Target, the mRNA interferase MazF from Moorellales: MAIEAVAAGDILLIALPVHDPKGHEQEGVRPAVVVGVPQGPVRYPVVIVVPLTTRSGPWAKQNPILYQPLPPGAGGIPQASIVLIDQVRAVDVRRIKAYLGSLEEKTFEPIRSSLLKLFQKKLFYDQG

Starting design, a 64-residue minibinder: SEEEERAIVEEAMRLAFEYLGEEAAAVKLDPANRRVEFFYESGISWSMRVLGEKQIRALMESNR

The two are predicted to dock like this:
């Protein structure tokens, strides 16, 4: 199967860049969920991804909108993982190393919903 | 060549090992199909399809 077309919901093994100065951006080779593929004529071939981690802690339960659990087997990944919504970013396609699997719509929809909430321009606090 | 395909798959395995291969009971390389499979004692397996230079180049061209 060719992977010339990357789609939202795909889980890819991606080499995330090393940053200088160091911060709390995820780095190194890890799985990430594709959450956006720019359409139409593009300047550069990038995809929008959200990385995963197998590490957990109280932070994940304290904000389950930003830190969403994926059960073992989701997207073909045998280990339970956490989707790190606040780590969303663009990566050049040259950083893609492998295709791991794809999320079913039921599993992808909460991720999409959380990203939409993250990107909203909130102008009225009572609607919170 | 077979040797080039095996090298590609082995590199991808090394890159993924910390995340994907940790605690696996067995790892199977399939260079002909560019796959690495991780098998766990539970009977679950996890596989990845490795992208080579041709596949990366094709992605770069299709998005232009």
């Amino acid at each position: 199967m060719a992977i010339e077309a990357v789609a939202a919901g795909d889980i890819l093994l991606i080499a995330l860049p090393v940053h200088d100065p160091k911060g709390h951006e995820q780095e190194g080779v890890r799985p990430a969920v594709v959450v956006g593929v720019p359409q139409g004529p593009v300047r550069y071939p990038v995809v929008i991804v959200v990385p995963l981690t197998t590490r957990s802690g109280p932070w994940a339960k304290q904000n389950p909108i930003l830190y969403q659990p994926l059960p073992p087997g989701a997207g073909g990944i045998p280990q339970a993982s956490i989707v790190l919504i606040d780590q969303v970013r663009a990566v050049d396609v040259r950083r893609i190393k492998a295709y791991l699997g794809s999320l079913e719509e039921k599993t992808f929809e909460p991720i999409r919903s959380s990203l939409l909430k993250l990107f909203q321009k909130k102008l009225f606090y009572d609607q919170g | 060549s077979e040797e080039e395909e095996r090298a590609i798959v082995e590199e991808a395995m090394r890159l993924a090992f910390e995340y994907l291969g940790e605690e696996a009971a067995a790892v199977k390389l399939d260079p002909a199909n560019r796959r690495v499979e991780f098998f766990y004692e539970s009977g679950i397996s996890w596989s990845m399809r490795v992208l080579g230079e041709k596949q990366i180049r094709a992605l770069m061209e299709s998005n232009r």

The site centres on target strands carrying L13, V29 to P31, and K97 to L100. Around them lie the target's N-terminal stretch from M1 to V6, loops bearing P45, P78 and Q79, and a helical segment with V93 and R94. The starting design has no reliably predicted placement on the target. All structures and outcomes here are computed, so better and worse reflect predictions about the interface and never a measured affinity.

## Candidate 1: S62T

When S62T is modeled, the complex with the target is essentially unaffected. The edit adds a methyl group to a small hydroxyl side chain in the binder's second helix. Neither version settles into a dependable pose, so there are no contacts to compare. The starting design remains the running best.

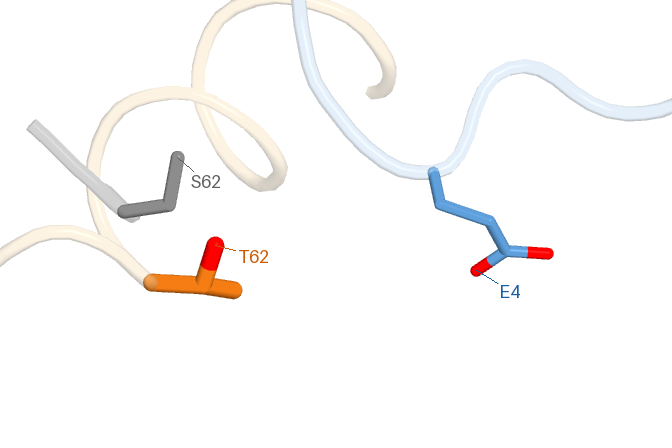
S62T near target E4, with the old side chain in gray, the new one in orange and target residues in blue. In every panel, a dashed line is a polar contact in that particular model; the text follows the consensus of the predictions, so the two can differ.

## Candidate 2: W46F

With W46F, binding is expected to increase greatly relative to the running best. The binder now takes a defined position, with F46 on its third strand resting against target G73, G76 and P78. Glycine and proline can offer an aromatic ring a close, shallow seat. The smaller ring may fit more easily in this version of the binder, though there is no trustworthy earlier pose to check that against. W46F is carried forward.

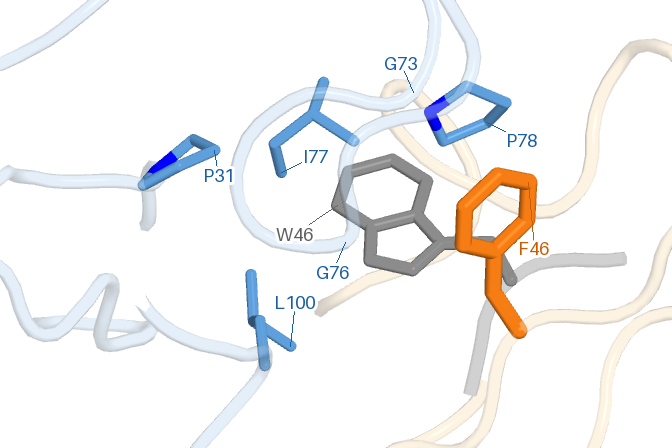
W46F among target P31, G73, G76, I77, P78 and L100.

## Candidate 3: Y19V

Y19V is predicted to leave the binder holding the target far less tightly. Y19, in the binder's first helix, hydrogen bonds to target R30, lies against R30 and P31, and has a backbone hydrogen bond with target Q79. Valine touches target L13, V29 and P31 but makes neither bond.

Elsewhere, binder I56 gains target V93, while binder E18 loses its backbone bond with target Q79 and binder F46 leaves target G73. A short aliphatic group apparently cannot replace tyrosine's reach and polar tip. Y19 stays.

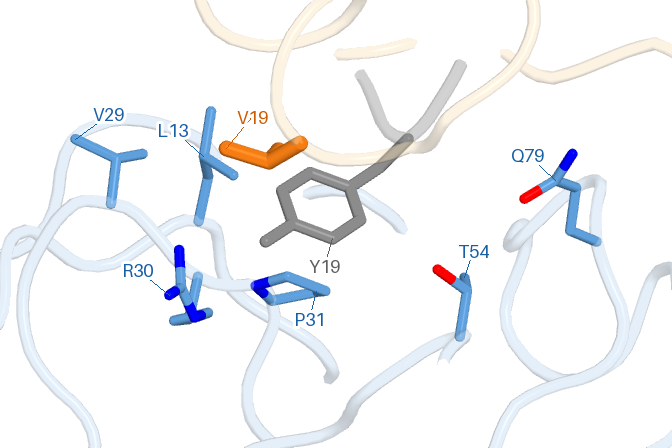
Y19V with target L13, V29, R30, P31 and Q79.

## Candidate 4: L51D

A quick look at the prediction for L51D suggests that it hurts binding badly. L51 sits in a binder loop, nestled against target I3, I96 and A98, and its backbone hydrogen bonds to that of target K97. With aspartate, the binder can no longer be placed reliably. The likely cause is the cost of stripping water from a carboxylate to bury it among nonpolar groups. The edit is dropped.

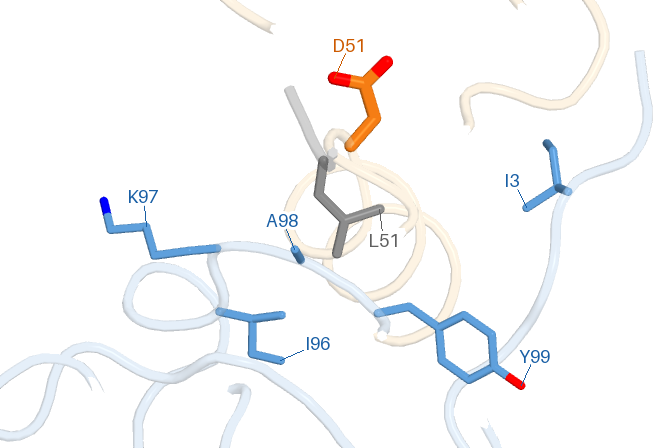
L51D beside target I3 and I96 through Y99.

## Candidate 5: A12E and R49H

When A12E and R49H are modeled together, the complex is strongly destabilized. In the running best, binder A12 in the first helix just grazes target L13. Binder R49, on the third strand, hydrogen bonds to the backbone of target M1 and pairs main chains with target Y99. The edited binder has no convincing pose. A charge near a leucine could be responsible, as could histidine's shorter reach, but the effects cannot be separated. Neither edit is kept.

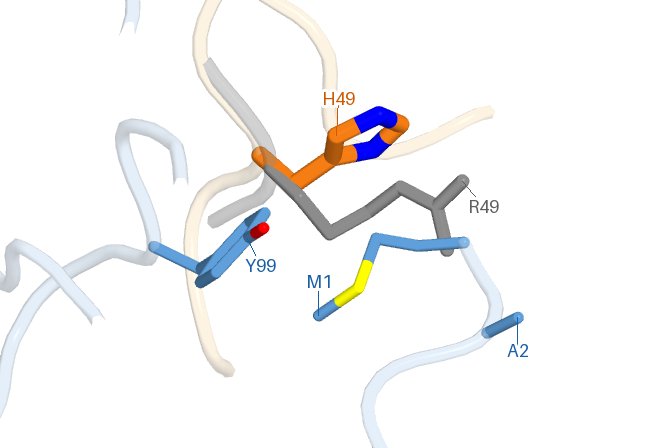
R49H with target M1, A2 and Y99.

## Candidate 6: A16R and N63L

Once A16R and N63L are in place, binding is expected to rise far above that of the running best. In the binder's first helix, A16 brushes target L13, whereas R16 has no lasting target contact. In the second helix, N63 skims target P38, G40, V42 and P45, whereas L63 settles onto P45.

Contacts also change at a distance. Binder E18 gains target V29, binder Y19 gains target L13, and binder F46 gains target L100. Both E18 and Y19 give up their backbone bonds with target Q79, and Y19 stops leaning on target R30. The benefit may come from this broader move toward nonpolar packing, and neither edit can take the credit alone. Both are carried forward.

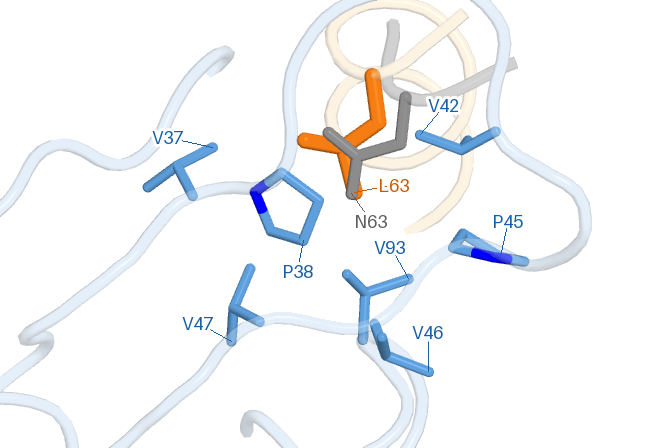
N63L among target V37, P38, V42, P45 and V93.

## Candidate 7: F46W

F46W probably leaves the binder holding the target more tightly, according to the prediction. The restored tryptophan touches target P78 and L100, just as phenylalanine does, and its larger ring may cover them more fully. This reverses the preference in candidate 2, where binder position 46 faced the target's glycines and P78 without packing against L100. The better ring evidently depends on the rest of the binder. This candidate becomes the running best.

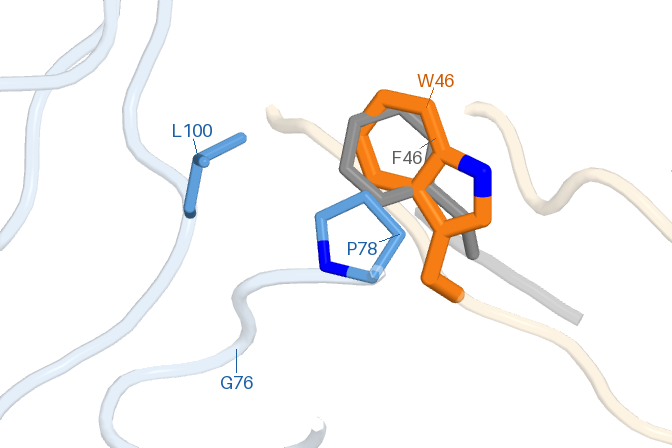
F46W with target G76, P78 and L100.

## Candidate 8: W46F and R57E

On a first reading of the model, W46F with R57E seems to hurt binding. Binder F46 still meets target P78 and L100, and binder L20 picks up P78. Position 57, in the binder's second helix, has no persistent target contact with either charge. Candidate 7 already shows phenylalanine to be the poorer ring in this background, which could account for the decline without any help from R57E. Both edits are set aside.

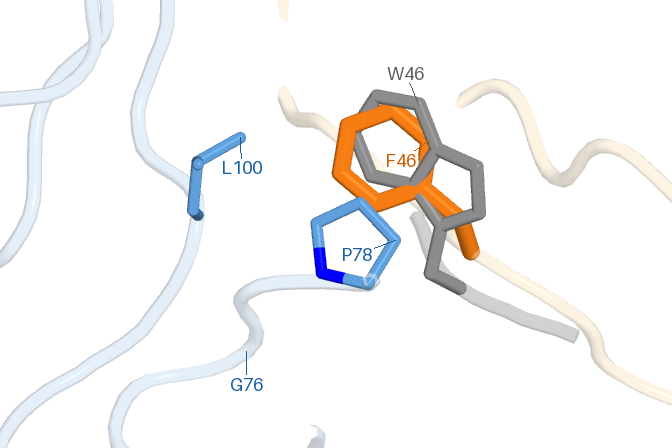
W46F beside target G76, P78 and L100.

## Candidate 9: L59N

Modeling L59N gives a much less stable complex. L59, in the binder's second helix, lies along target E4, A5 and V6. Asparagine keeps E4 and A5 and adds a hydrogen bond to the E4 backbone, but loses V6.

The binder shifts, bringing its I44 to target P78 and its E53 to target R94. Meanwhile binder Y19 leaves target L13 and P78, and binder L51 leaves target I3. The new hydrogen bond appears to be poor compensation for the lost nonpolar packing. L59 is retained.

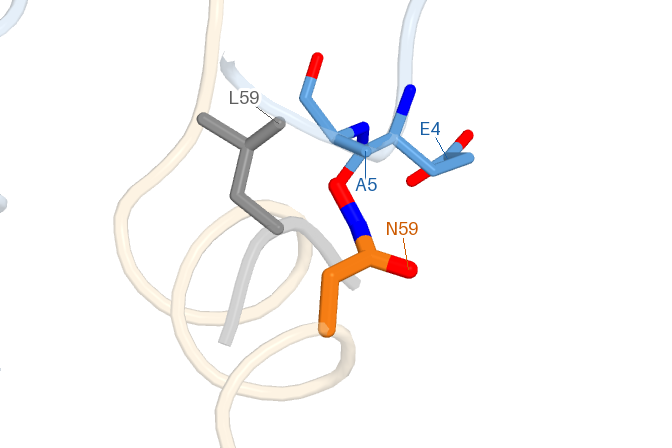
L59N near target E4 and A5, with the old binder laid onto the new pose.

## Candidate 10: L63S and R64Q

With L63S and R64Q, binding is expected to stay about level with the running best. Binder S63 still touches target P45, and the binder's last residue has no stable target contact as either arginine or glutamine. Leucine therefore looks dispensable at position 63, which cautions against attributing the gain in candidate 6 to N63L alone. The running best is unchanged.

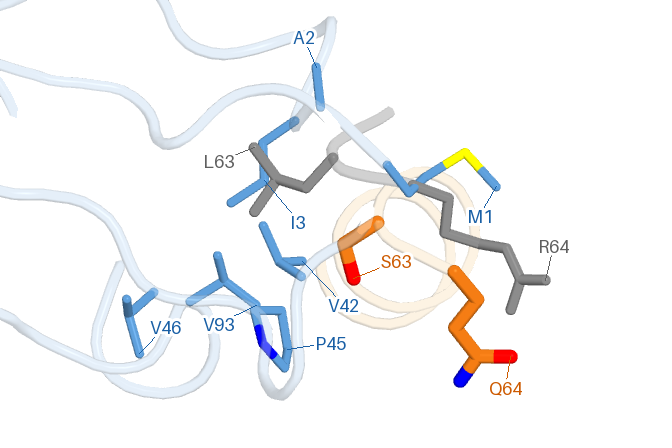
L63S and R64Q with target M1 to I3, V42, P45, V46 and V93.

## Candidate 11: L15F

L15F is predicted to leave the binder much less tightly bound. L15, in the binder's first helix, sits against target V29 and K97, while phenylalanine meets target L13 instead. Binder Y19 moves from target L13 and P78 to target R30, L52 and T53, and binder R49 loses its packing against target Y99. The ring may be displacing the neighbouring tyrosine from its place. The edit is not kept.

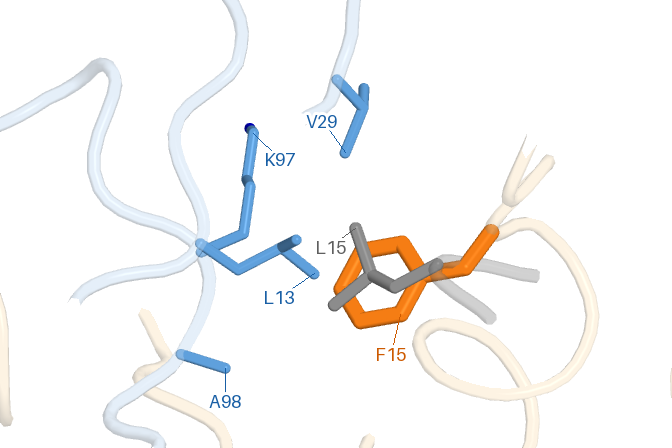
L15F among target L13, V29, K97 and A98.

## Candidate 12: L15T

A quick pass on L15T suggests a large loss in predicted binding. Threonine keeps target V29 and adds L13, but no longer reaches K97. Binder Y19 again leaves target L13 and P78, this time for target L52, T53 and T54, and binder R49 again stops packing against target Y99. Since both a larger and a smaller residue cause similar rearrangements, leucine's particular length and shape probably matter. L15 stays.

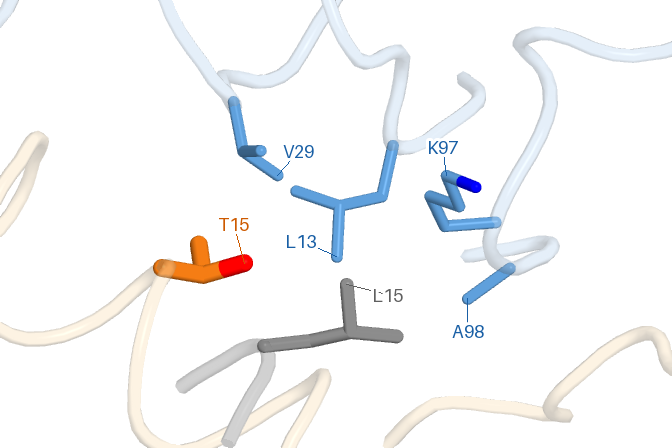
L15T with target L13, V29, K97 and A98.

## Candidate 13: M60E

When M60E is modeled, the complex is about as stable as before. M60, in the binder's second helix, contacts target P45, V93 and R94. Glutamate preserves the packing with P45 and V93 and forms a salt bridge with R94, but also comes close to the negative charge of target D92. Attraction and repulsion may roughly cancel. The running best keeps M60.

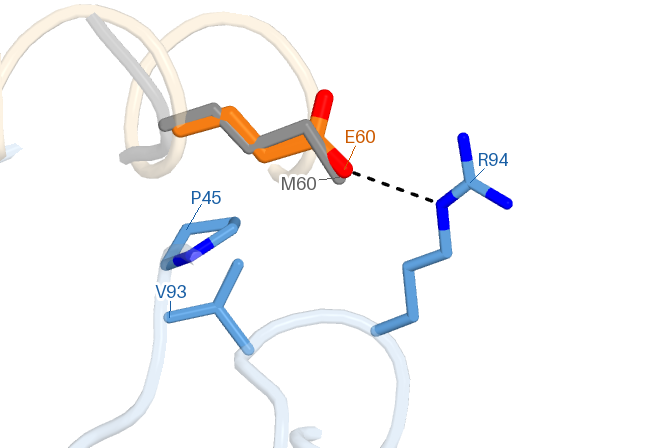
M60E beside target P45, V93 and R94.

## Candidate 14: L20Q

Once L20Q is introduced, binding is expected to fall far below that of the running best. L20, in the binder's first helix, leans on target Q79, while glutamine finds no consistent partner. The pose moves, separating binder E18 from target V29 and binder Y19 from target P78. The nonpolar leucine may help position this end of the helix, giving it more influence than its modest contact suggests. The edit is dropped.

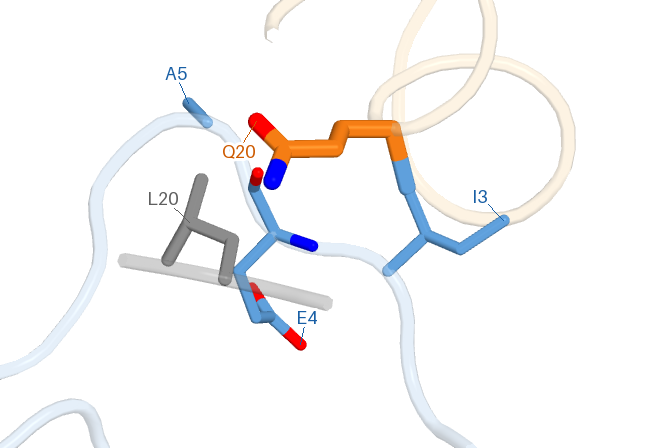
L20Q with target I3, E4 and A5, the old binder overlaid on the new pose.

## Candidate 15: A58M and L59F

Together, A58M and L59F probably leave the binder far less tightly bound, as computed. In its second helix, position 58 touches target E4 before and after. F59 retains leucine's contacts with target E4, A5 and V6 and adds I3 and I96, yet binder Y19 loses target P78. The local contacts do not explain so large a decline. Extra bulk might disturb the fit elsewhere, but neither edit is isolated and neither is kept.

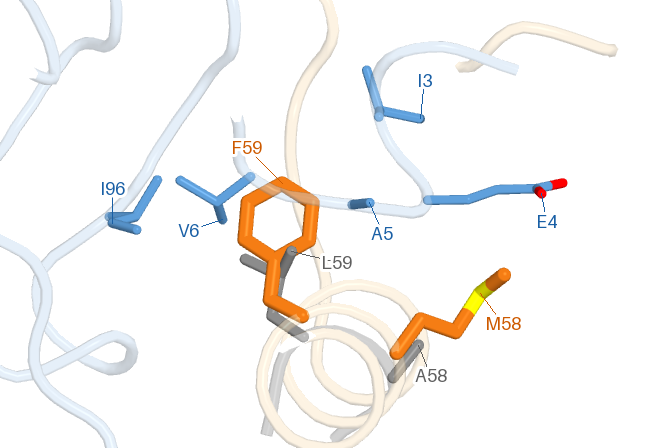
A58M and L59F along target I3, E4, A5, V6 and I96.

## Candidate 16: L20K and L51M

At a glance, L20K with L51M seems to hurt predicted binding severely. Binder K20 loses leucine's contact with target Q79. Binder M51 keeps only target A98, giving up I3, I96 and K97 along with the backbone hydrogen bond to K97. Binder Y19 also leaves target P78. Flexible methionine may fill the space less well than branched leucine, but position 20 is sensitive in its own right, so the blame cannot be assigned. Both leucines stay.

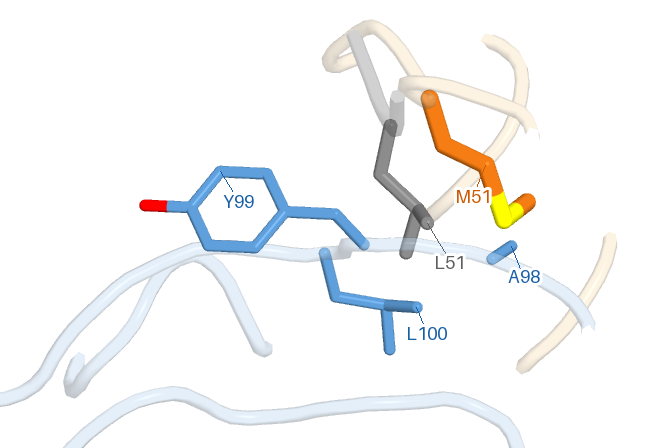
L51M near target A98, Y99 and L100, with the old binder superimposed on the new pose.

## Candidate 17: R49L

When R49L is modeled, the complex is greatly destabilized. Leucine preserves both the backbone pairing and the packing with target Y99, but loses arginine's hydrogen bond to the target M1 backbone and its contact with target I3.

Binder Y19 trades target L13 for T54 and a hydrogen bond to target S81, and binder M48 gains target L100. Binder L15 and E18 lose target K97 and V29, respectively. Arginine's long, hydrogen-bonding side chain plausibly ties the binder to the target's N-terminus in a way leucine cannot. The edit is dropped.

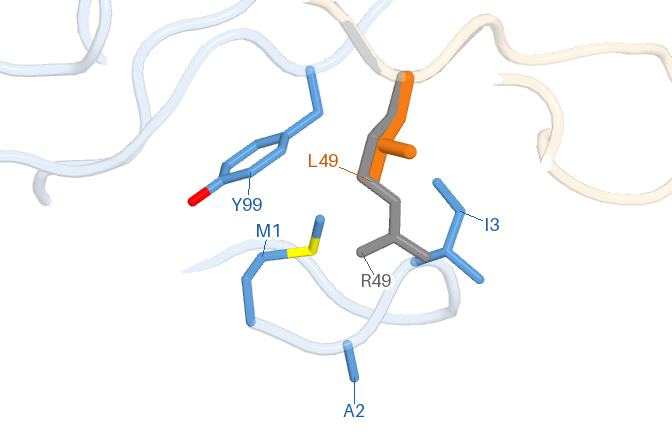
R49L with target M1, A2, I3 and Y99.

## The resulting design

The overall best is candidate 7: SEEEERAIVEEAMRLRFEYLGEEAAAVKLDPANRRVEFFYESGISWSMRVLGEKQIRALMESLR

It differs from the start only by A16R and N63L, because position 46 returns to tryptophan. Its interface is confidently predicted, and it is expected to bind far better than the starting design.

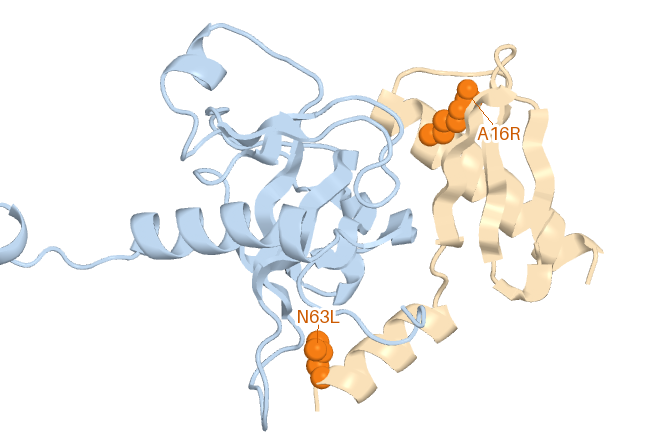
The whole final complex, with the target in pale blue, the binder in pale orange and the side chains from A16R and N63L as orange spheres.

## What this target wants

The predictions favor a binder that pairs its backbone with target K97 and Y99 and packs closely on either side. Binder positions 49 and 51 supply that pairing. Arginine is favored at 49, where it reaches the target M1 backbone, and leucine at 51, against target I3, I96 and A98. Binder position 46 suits an aromatic ring, with tryptophan preferred once it lies against target P78 and L100.

In the binder's first helix, the favored residues are leucine at 15 against target V29 and K97, tyrosine at 19 against target L13, P31 and P78, and leucine at 20 beside target Q79. Binder Y19 is worth checking after any edit, since it loses target L13, P78 or both in every large predicted setback after candidate 7. In the second helix, leucine at 59 suits target E4 to V6. Binder R16 and L63 help as a pair, although R16 has no lasting target contact.

The predictions tolerate glutamate at binder position 60, and serine with glutamine at 63 and 64. They argue against aspartate at 51, polar replacements at 20 or 59, shorter aliphatic residues at 19 or 49, and either a ring or a small polar group at 15. An added contact or hydrogen bond is no sign of improvement when the existing packing comes apart around it.